The target is the halobacterial DNA-binding protein NP_4416A.

Target sequence: MSGEPTDEDLEELRKKKMEQLKEQGGEGQSEAAEAQRQQAEAQKKAILRKTLTDGARKRLNTVQMSKPQFGEKVEQQIVALAQSGRIQGKIDEEKMKELLQEMKPDSQSFDIKRR

Starting antibody Fv, with heavy (HC) and light (LC) chains each numbered sequentially: VH: EVQLQESGPSLVKPSQTLSLTCSVTGDSLVLSRRSWIRKFPGNKLEYMGYINPQGQTGYHPSLKSRISITRDTSKNQYYLQLNSVTTEDTATYYCASGLLKVWGAGTTVTVSS VL: DIVLTQSPATLSVTPGDSVSLSCRASQSVSNYLHWYQQKSHESPRLLIKYASTSESGIPSRFSGSGSGTDFTLSINSVETEDFGMYFCQQSYTRLWTFGGGTKLEIK

Here is the predicted structure of the unmutated complex.
């Protein structure tokens, strides 16, 4: 007769609870989805480090600080192109400046400014 | 080192279609705006149009009904097609990239019957 | 469409002279105005980007100034290799445009 469960007993109970949540749907799938998002974010960062020079990354980060939605759109496009094998070599700072100018959102268009 | 080279016919008859190819080496085709420019015999430059990194195109209004710019990323090439040419289309045609820093050597096309 | 008007159309000078070439835009292009040189039988060469920034390898005698609608390319002490055509180009709108050009020729 034991008064308290061991550390191994507590860990086993936690594992069984986690597996039960996964099998019962929603809550367990929500935790698994968060783990996938974290892995996808790490993969995105690894792709960007391989694809951008330090100067290009700094320039993109500066844009992200002032225009986070635009910066995320540019990031996603670069990642998609890299994953499809369409990028040869690294994107340097000058290329990044040109790319940022080319990809500016139309939300800065005359329609917005005139109203 | 980025290099661009135009290729295509030097003589085209009126009413035919002019087709040119720009071959790009040393750069990924989809990372820069890819442009077509021509120089007329009067030393006037005309920006004909572009295809951008996202695959969108834009064309000079006077050419819009007869110009097409396309690309093939697997060959690292982009193309100019100009339909229904006349003698007024006689020019030297250039491909250029980015903020027009890198240019091809140009190819002279004469439209003559 | 943005129209770029270059003046003068032709500028005749003696080597050693200093000159200014004008480019006027039909509406503001901010600093999105660039200058090119084209010599006979050559492709255009970018000289000045964003109104005043020299491209790498361009001689210091070339300089640019202006913003909005009025832009100037200056050449201090013209050399014999400088003769040819000069074009301005705007990148403010998605469809880019060139000016009509200025011919720099020997007097």
């Amino acid at each position: 007769m034991s008064g308290e469960p061991t550390d191994e007993d507590l860990e086993e109970l936690r594992k069984k609870k986690m597996e039960q949540l996964k099998e019962q749907g929603g809550e367990g799938q929500s935790e698994a989805a968060e783990a996938q998002r974290q892995q996808a974010e790490a993969q995105k960062k690894a792709i960007l480090r391989k694809t951008l020079t330090d100067g290009a990354r700094k320039r993109l980060n500066t844009v992200q600080m002032s225009k986070p939605q635009f910066g995320e759109k540019v990031e996603q496009q670069i990642v998609a192109l890299a994953q499809s094998g369409r990028i040869q070599g690294k994107i340097d700072e000058e290329k990044m400046k040109e790319l940022l100018q080319e990809m500016k959102p139309d939300s800065q268009s005359f329609d917005i400014k005139r109203r | 080192e980025v290099q661009l080279q135009e290729s295509g016919p030097s003589l085209v008859k009126p009413s035919q279609t002019l087709s040119l190819t720009c071959s790009v080496t040393g750069d990924s085709l989809v990372l820069s705006r890819r442009s077509w420019i021509r120089k007329f015999p009067g030393n006037k430059l005309e920006y004909m149009g572009y295809i951008n990194p996202q695959g969108q195109t834009g064309y000079h209004p006077s050419l819009k009904s007869r110009i097409s710019i396309t690309r093939d990323t697997s060959k690292n090439q982009y193309y100019l097609q100009l339909n229904s040419v006349t003698t007024e289309d006689t020019a030297t045609y250039y491909c250029a990239s980015g903020l027009l820093k890198v240019w091809g050597a140009g190819t002279t096309v004469t439209v003559s019957s | 469409d943005i129209v770029l008007t270059q003046s003068p159309a032709t500028l005749s000078v003696t080597p050693g002279d200093s000159v200014s070439l004008s480019c006027r835009a039909s509406q503001s292009v901010s600093n999105y105005l660039h200058w090119y040189q084209q010599k006979s039988h050559e492709s255009p060469r970018l000289l000045i980007k964003y109104a005043s920034t020299s491209e790498s390898g361009i001689p210091s005698r070339f300089s640019g100034s202006g913003s909005g609608t009025d832009f100037t390319l200056s050449i201090n002490s013209v050399e014999t290799e400088d003769f040819g055509m000069y074009f301005c180009q705007q990148s403010y709108t998605r469809l880019w445009t060139f000016g009509g050009g200025t011919k720099l020729e020997i007097k």

All structures and effects described here are computed predictions, and none has been checked by experiment.

## Step 1: HC position 53

HC P53L is predicted to stabilize the complex. HC Pro53, in CDR-H2, rests against the target's Leu99 and Glu102 (residues without a chain label are the target's). Leucine also reaches Gln77 and Met103, probably burying more surface. The binder shifts, gaining a hydrogen bond from HC Asn52 to Glu102 but losing the HC Asp27 salt bridge to Lys95. This variant becomes the parent.

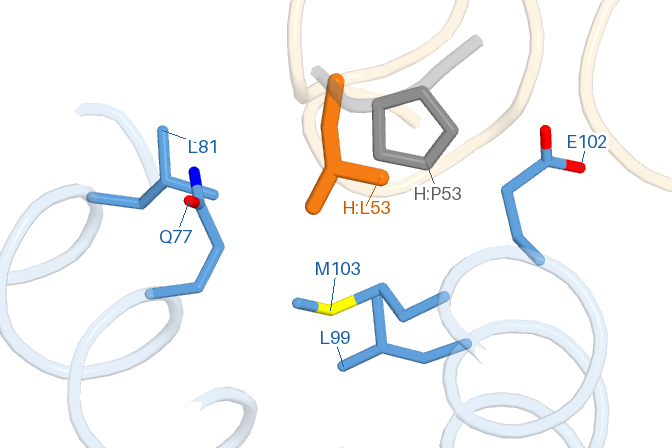
HC P53L beside target Gln77, Leu99, Glu102 and Met103, with the old side chain gray, the new one orange and target residues blue. These views use one predicted model apiece and draw its polar contacts as dashes; some don't hold up in repeat predictions, and the text doesn't count them.

## Step 2: Along CDR-H2

HC N52D, Q54L and Q56E together are expected to give a much weaker binder. HC Leu54 nestles against Phe70, Val74 and Met103, but HC Asp52 loses the hydrogen bond to Glu102, and the HC Arg33 salt bridge to that glutamate breaks. Added negative charge near Glu102 may outweigh the better packing.

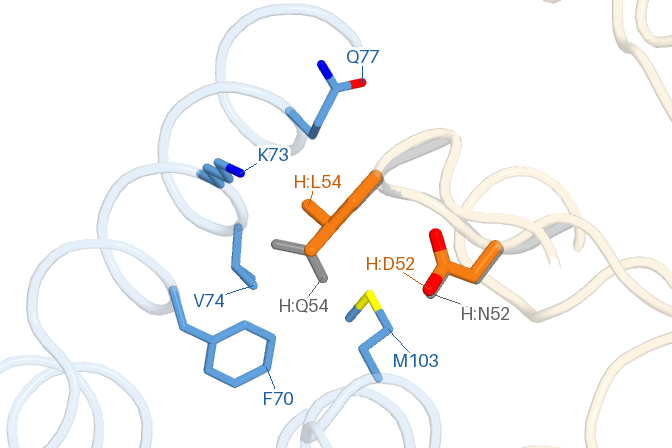
HC Q54L and N52D near target Phe70, Val74 and Met103, with the parent overlaid on the new pose.

## Step 3: CDR-H1 and CDR-H2

HC S28Q, L31I and N52K are predicted to destabilize the complex greatly. HC Gln28 picks up Ile87, HC Ile31 trades Ile87 for Lys95, and HC Lys52 bonds to the Glu102 backbone. These contacts look reasonable, so the cost may lie in the accompanying shift, which pulls HC Leu53 off Leu99.

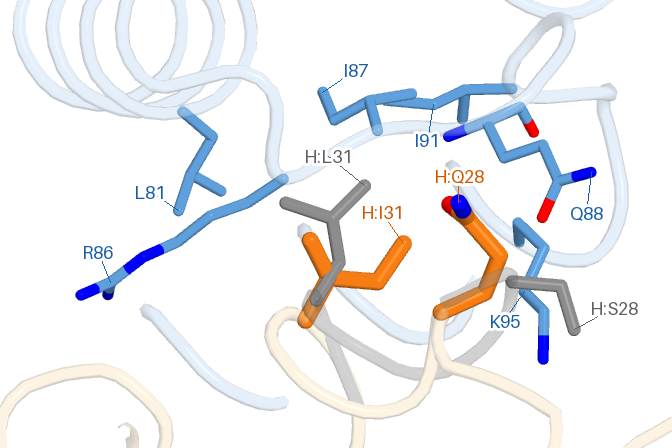
HC L31I and S28Q near target Leu81, Ile87, Ile91 and Lys95.

## Step 4: CDR-H3 and CDR-L2

With HC G98E, HC L99I and LC Y50F, a far weaker binder is expected. In the parent, both HC positions graze Glu98, and LC Tyr50 lies against Lys97. The variant cannot be placed reliably, so repulsion between the new glutamate and Glu98 is only a possibility.

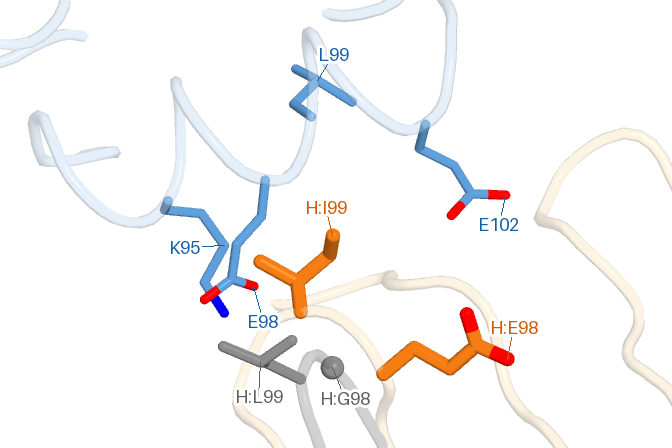
HC L99I and G98E overlaid on the parent's pose, near target Glu98 and Glu102.

## Step 5: CDR-H1 and CDR-H3

HC D27V, S28W and G98P are predicted to destabilize the complex severely. HC Val27 meets Gln88, and HC Trp28 covers Ile87, Gln88 and Lys95, where serine had no lasting contact. However, HC Ser32 loses its hydrogen bond to Lys95 and HC Leu53 leaves Leu99. The new packing seems to come at the expense of existing interactions.

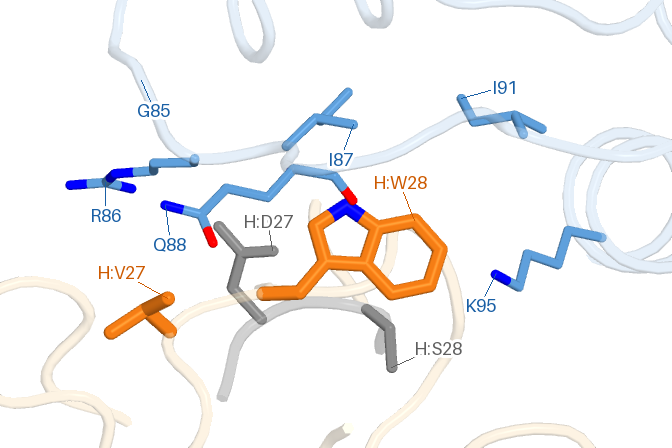
HC S28W and D27V near target Ile87, Gln88 and Lys95.

## Step 6: HC position 30

HC V30G leaves predicted stability essentially unchanged. Valine in this CDR-H1 position leans on Arg86, whereas glycine only brushes Leu81, suggesting that the valine contributes little overall. The parent is retained.

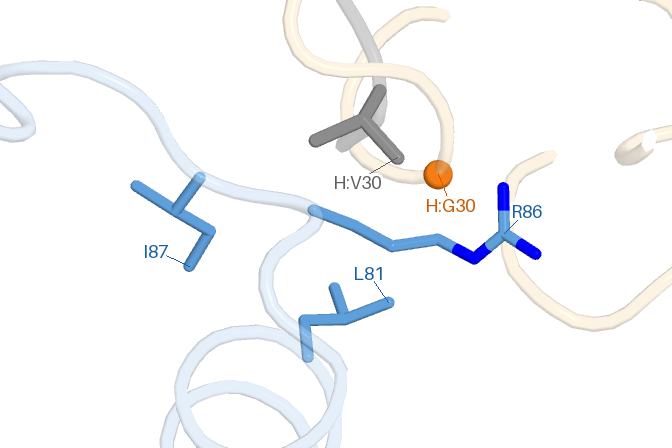
HC V30G near target Leu81, Arg86 and Ile87.

## Step 7: Glycines and a proline

HC S28G, V30G and L53P are predicted to stabilize the complex, and all three are carried forward. The binder resettles so that its main chain forms hydrogen bonds: HC Gly28 with the Arg86 backbone, and HC Gly30 and HC Pro53 with Gln77. Proline keeps leucine's contacts with Leu99, Glu102 and Met103. The HC Asp27 salt bridge returns and framework residues HC Ser74 and HC Asn76 engage Arg86, although HC Asn52 loses its hold on Glu102.

The small, flexible glycines plausibly let the loop approach more closely. Since leucine was favored in step 1, the preference at HC position 53 may depend on the pose.

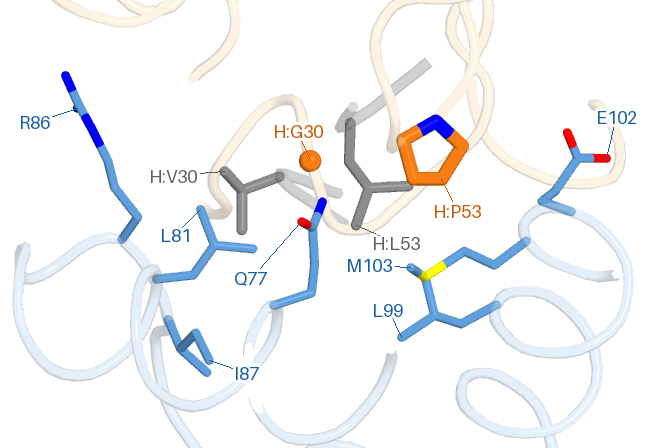
HC L53P and V30G near target Gln77, Arg86, Leu99 and Met103.

## Step 8: Polar residues on both chains

HC N52V, LC Y50S and LC R94Q are expected to make a much weaker binder. In the parent, LC Tyr50 hydrogen-bonds to Gln101, while LC Arg94 in CDR-L3 pairs with Asp106 and bonds to the backbone of Glu102 and Lys104. Shorter, neutral replacements may forfeit these links, though no dependable pose emerges to show it.

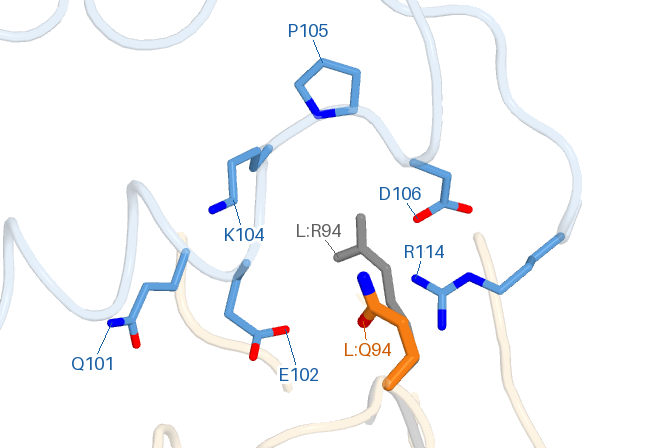
LC R94Q overlaid on the parent's pose, near target Glu102, Lys104 and Asp106.

## Step 9: CDR-H2 and CDR-H3

For HC Y50F, P53L and G98N, the prediction is a large destabilization. Leucine now retains only Leu99 among proline's partners, and the displaced binder loses the backbone bonds of both CDR-H1 glycines. A mutation that helped earlier may not suit this parent, but its two companions could equally be responsible.

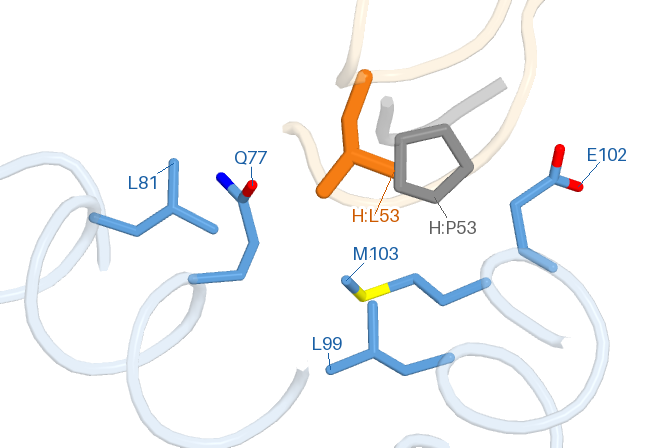
HC P53L near target Gln77, Leu99, Glu102 and Met103.

## Step 10: Charges in the HC loops

HC S32D, P53R and L99R are predicted to destabilize the complex strongly. The variant's position on the target is uncertain. Judging from the parent, aspartate alters a hydrogen-bond partner of Lys95, and HC Arg53 brings a long, charged side chain to the partly nonpolar site at Leu99 and Met103, where it may fit poorly.

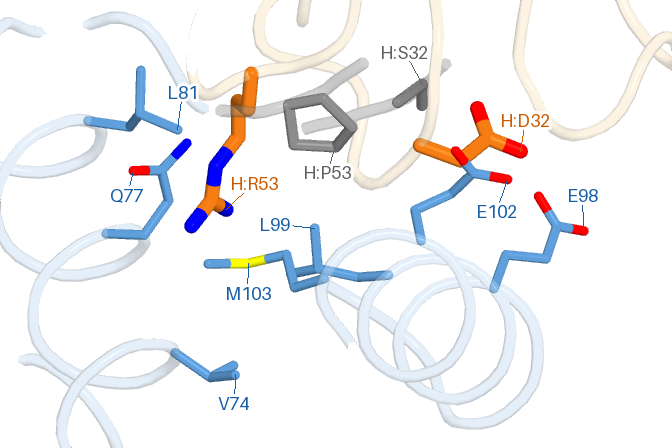
HC P53R and S32D overlaid on the parent's pose, near target Gln77, Glu98, Leu99 and Met103.

## Step 11: HC position 33

HC R33N alone is expected to yield a far weaker binder. The CDR-H1 arginine forms a salt bridge with Glu102. Asparagine still touches that glutamate and bonds to it through the main chain, but the charge pair disappears and the pose moves. This isolated mutation suggests that a neutral contact cannot replace the salt bridge.

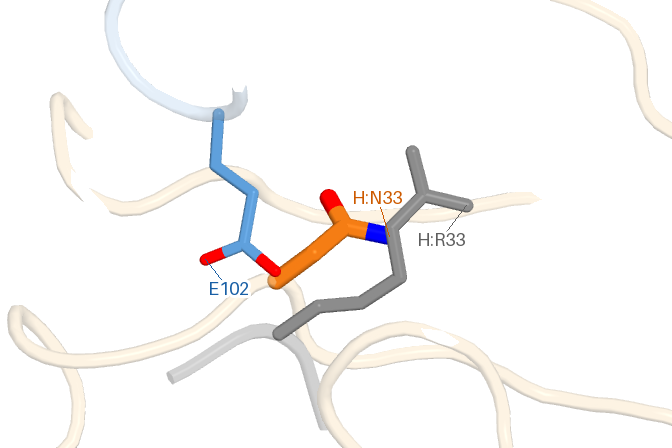
HC R33N beside target Glu102.

## Step 12: CDR-H2 and CDR-L1

Combining HC Y50G, HC P53H and LC Y32L is predicted to destabilize the complex greatly. Neither tyrosine had much contact with the target. Histidine keeps Met103 but gives up Gln77, Leu99 and Glu102, while CDR-H1 slides, moving the HC Gly28 bond from Arg86 to Gln88. The larger ring may be hard to accommodate.

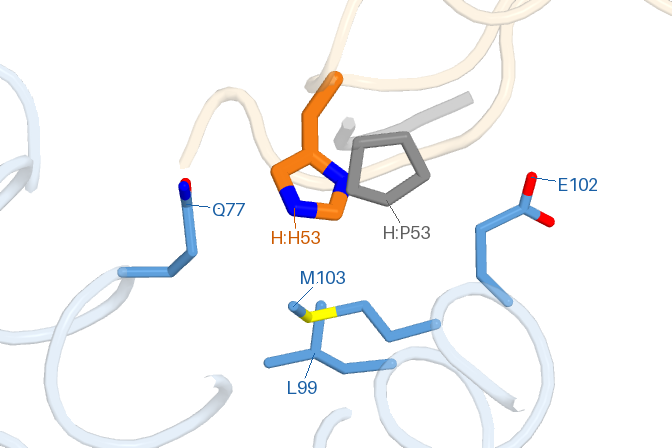
HC P53H near target Gln77, Leu99, Glu102 and Met103.

## Step 13: CDR-H1 and the LC framework

HC G26D, HC L31F and LC K49R give what is expected to be a much weaker binder. Phenylalanine extends leucine's contact with Leu81 to Ile87, Ile91, Lys95 and Leu99, and LC Arg49 preserves the salt bridge to Glu94. Yet CDR-H1 loses its bonds to Gln77 and Arg86 and its salt bridge to Lys95, perhaps displaced by the extra bulk.

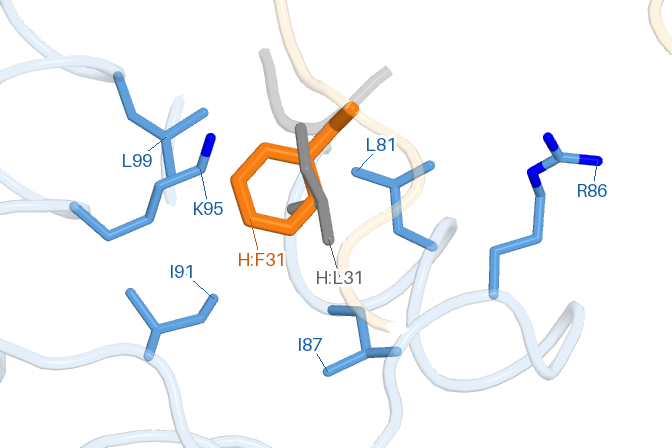
HC L31F near target Leu81, Ile87, Ile91 and Leu99.

## Step 14: Larger side chains in three loops

HC G30R, HC P53R and LC Y32W are predicted to destabilize the complex sharply. Both arginines replace compact residues whose backbones bond to Gln77, while the tryptophan replaces a tyrosine that skims Gln101. Crowding is plausible, but the modelled pose is too uncertain to establish it.

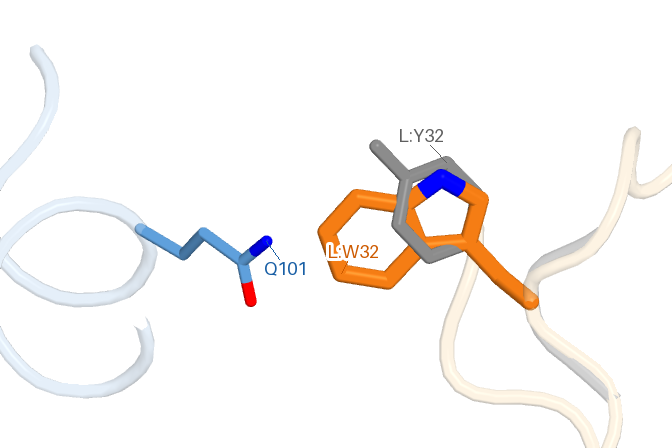
LC Y32W overlaid on the parent's pose, beside target Gln101.

## Step 15: HC positions 54, 56 and 99

With HC Q54L, Q56K and L99Y, the design is expected to be a stronger binder and becomes the parent. HC Tyr99 lies against Glu98 and Glu102 and hydrogen-bonds to the latter, where leucine hardly reached the target. HC Leu54 keeps the Met103 contact, HC Lys56 finds no stable partner, and HC Asn52 gains a bond to the Glu102 backbone. Tyrosine's ring and hydroxyl offer the most visible explanation, though no variant isolates them.

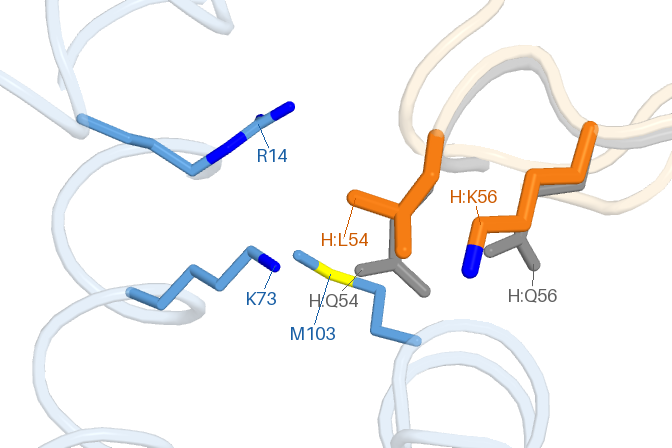
HC Q54L and Q56K near target Lys73 and Met103, with the previous parent overlaid on the new pose.

## Step 16: CDR-H3 and the LC loops

HC K101R, LC E55V and LC T93S are predicted to leave the complex about as stable as before. None of these positions holds a persistent target contact before or after mutation, and the parent stays.

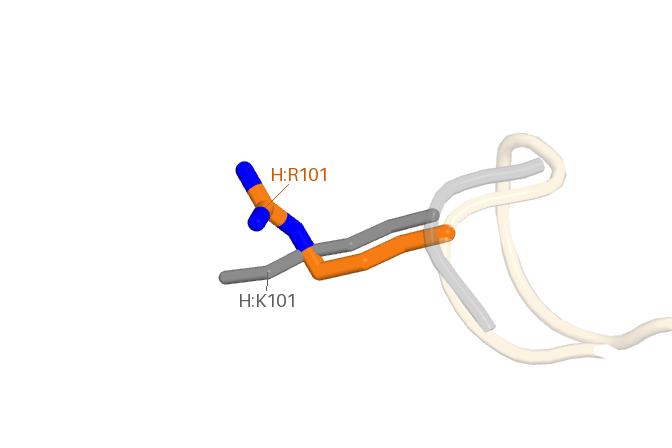
HC K101R, with no target residue close enough to draw.

## Step 17: LC position 93

LC T93S by itself is expected to bind about as well as the parent and is not kept. Neither threonine nor serine engages the target steadily, so the methyl group appears unimportant.

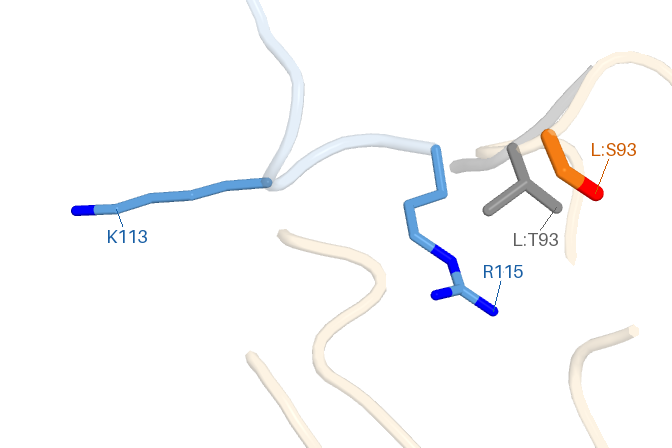
LC T93S with target Lys113 and Arg115.

## What the predictions favor

The best design comes from step 15 and is expected to be a far stronger binder than the starting antibody, with a confidently modelled interface. It carries HC S28G, V30G, Q54L, Q56K and L99Y.

Final sequence: VH: EVQLQESGPSLVKPSQTLSLTCSVTGDGLGLSRRSWIRKFPGNKLEYMGYINPLGKTGYHPSLKSRISITRDTSKNQYYLQLNSVTTEDTATYYCASGYLKVWGAGTTVTVSS VL: DIVLTQSPATLSVTPGDSVSLSCRASQSVSNYLHWYQQKSHESPRLLIKYASTSESGIPSRFSGSGSGTDFTLSINSVETEDFGMYFCQQSYTRLWTFGGGTKLEIK

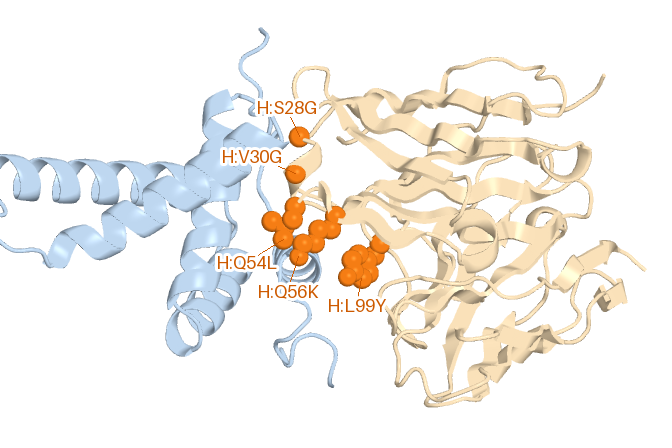
The final complex, with the target pale blue, the binder pale orange and side chains that differ from the start as orange spheres.

The predictions favor a binder that surrounds Glu102 with complementary partners. The positive charge of HC Arg33 has the most direct support, joined by hydrogen bonds from HC Tyr99 and HC Asn52. Glycines at HC positions 28 and 30 suit backbone bonding to Arg86 and Gln77. Moderately sized nonpolar residues cover the hydrophobic surface: HC Leu31 on Leu81 and Ile87, HC Pro53 on Leu99, and HC Leu54 on Met103. Around them, HC Asp27 and HC Ser32 hold Lys95, LC Lys49 pairs with Glu94, and LC Arg94 bonds to the Lys104 backbone.

The predictions disfavor losing HC Arg33. Less certainly, because the mutations came in groups, they also disfavor acidic residues near Glu98 and Glu102, bulky additions to CDR-H1, and arginine or histidine at HC position 53. Extra packing appears most useful when the surrounding salt bridges and backbone hydrogen bonds largely survive.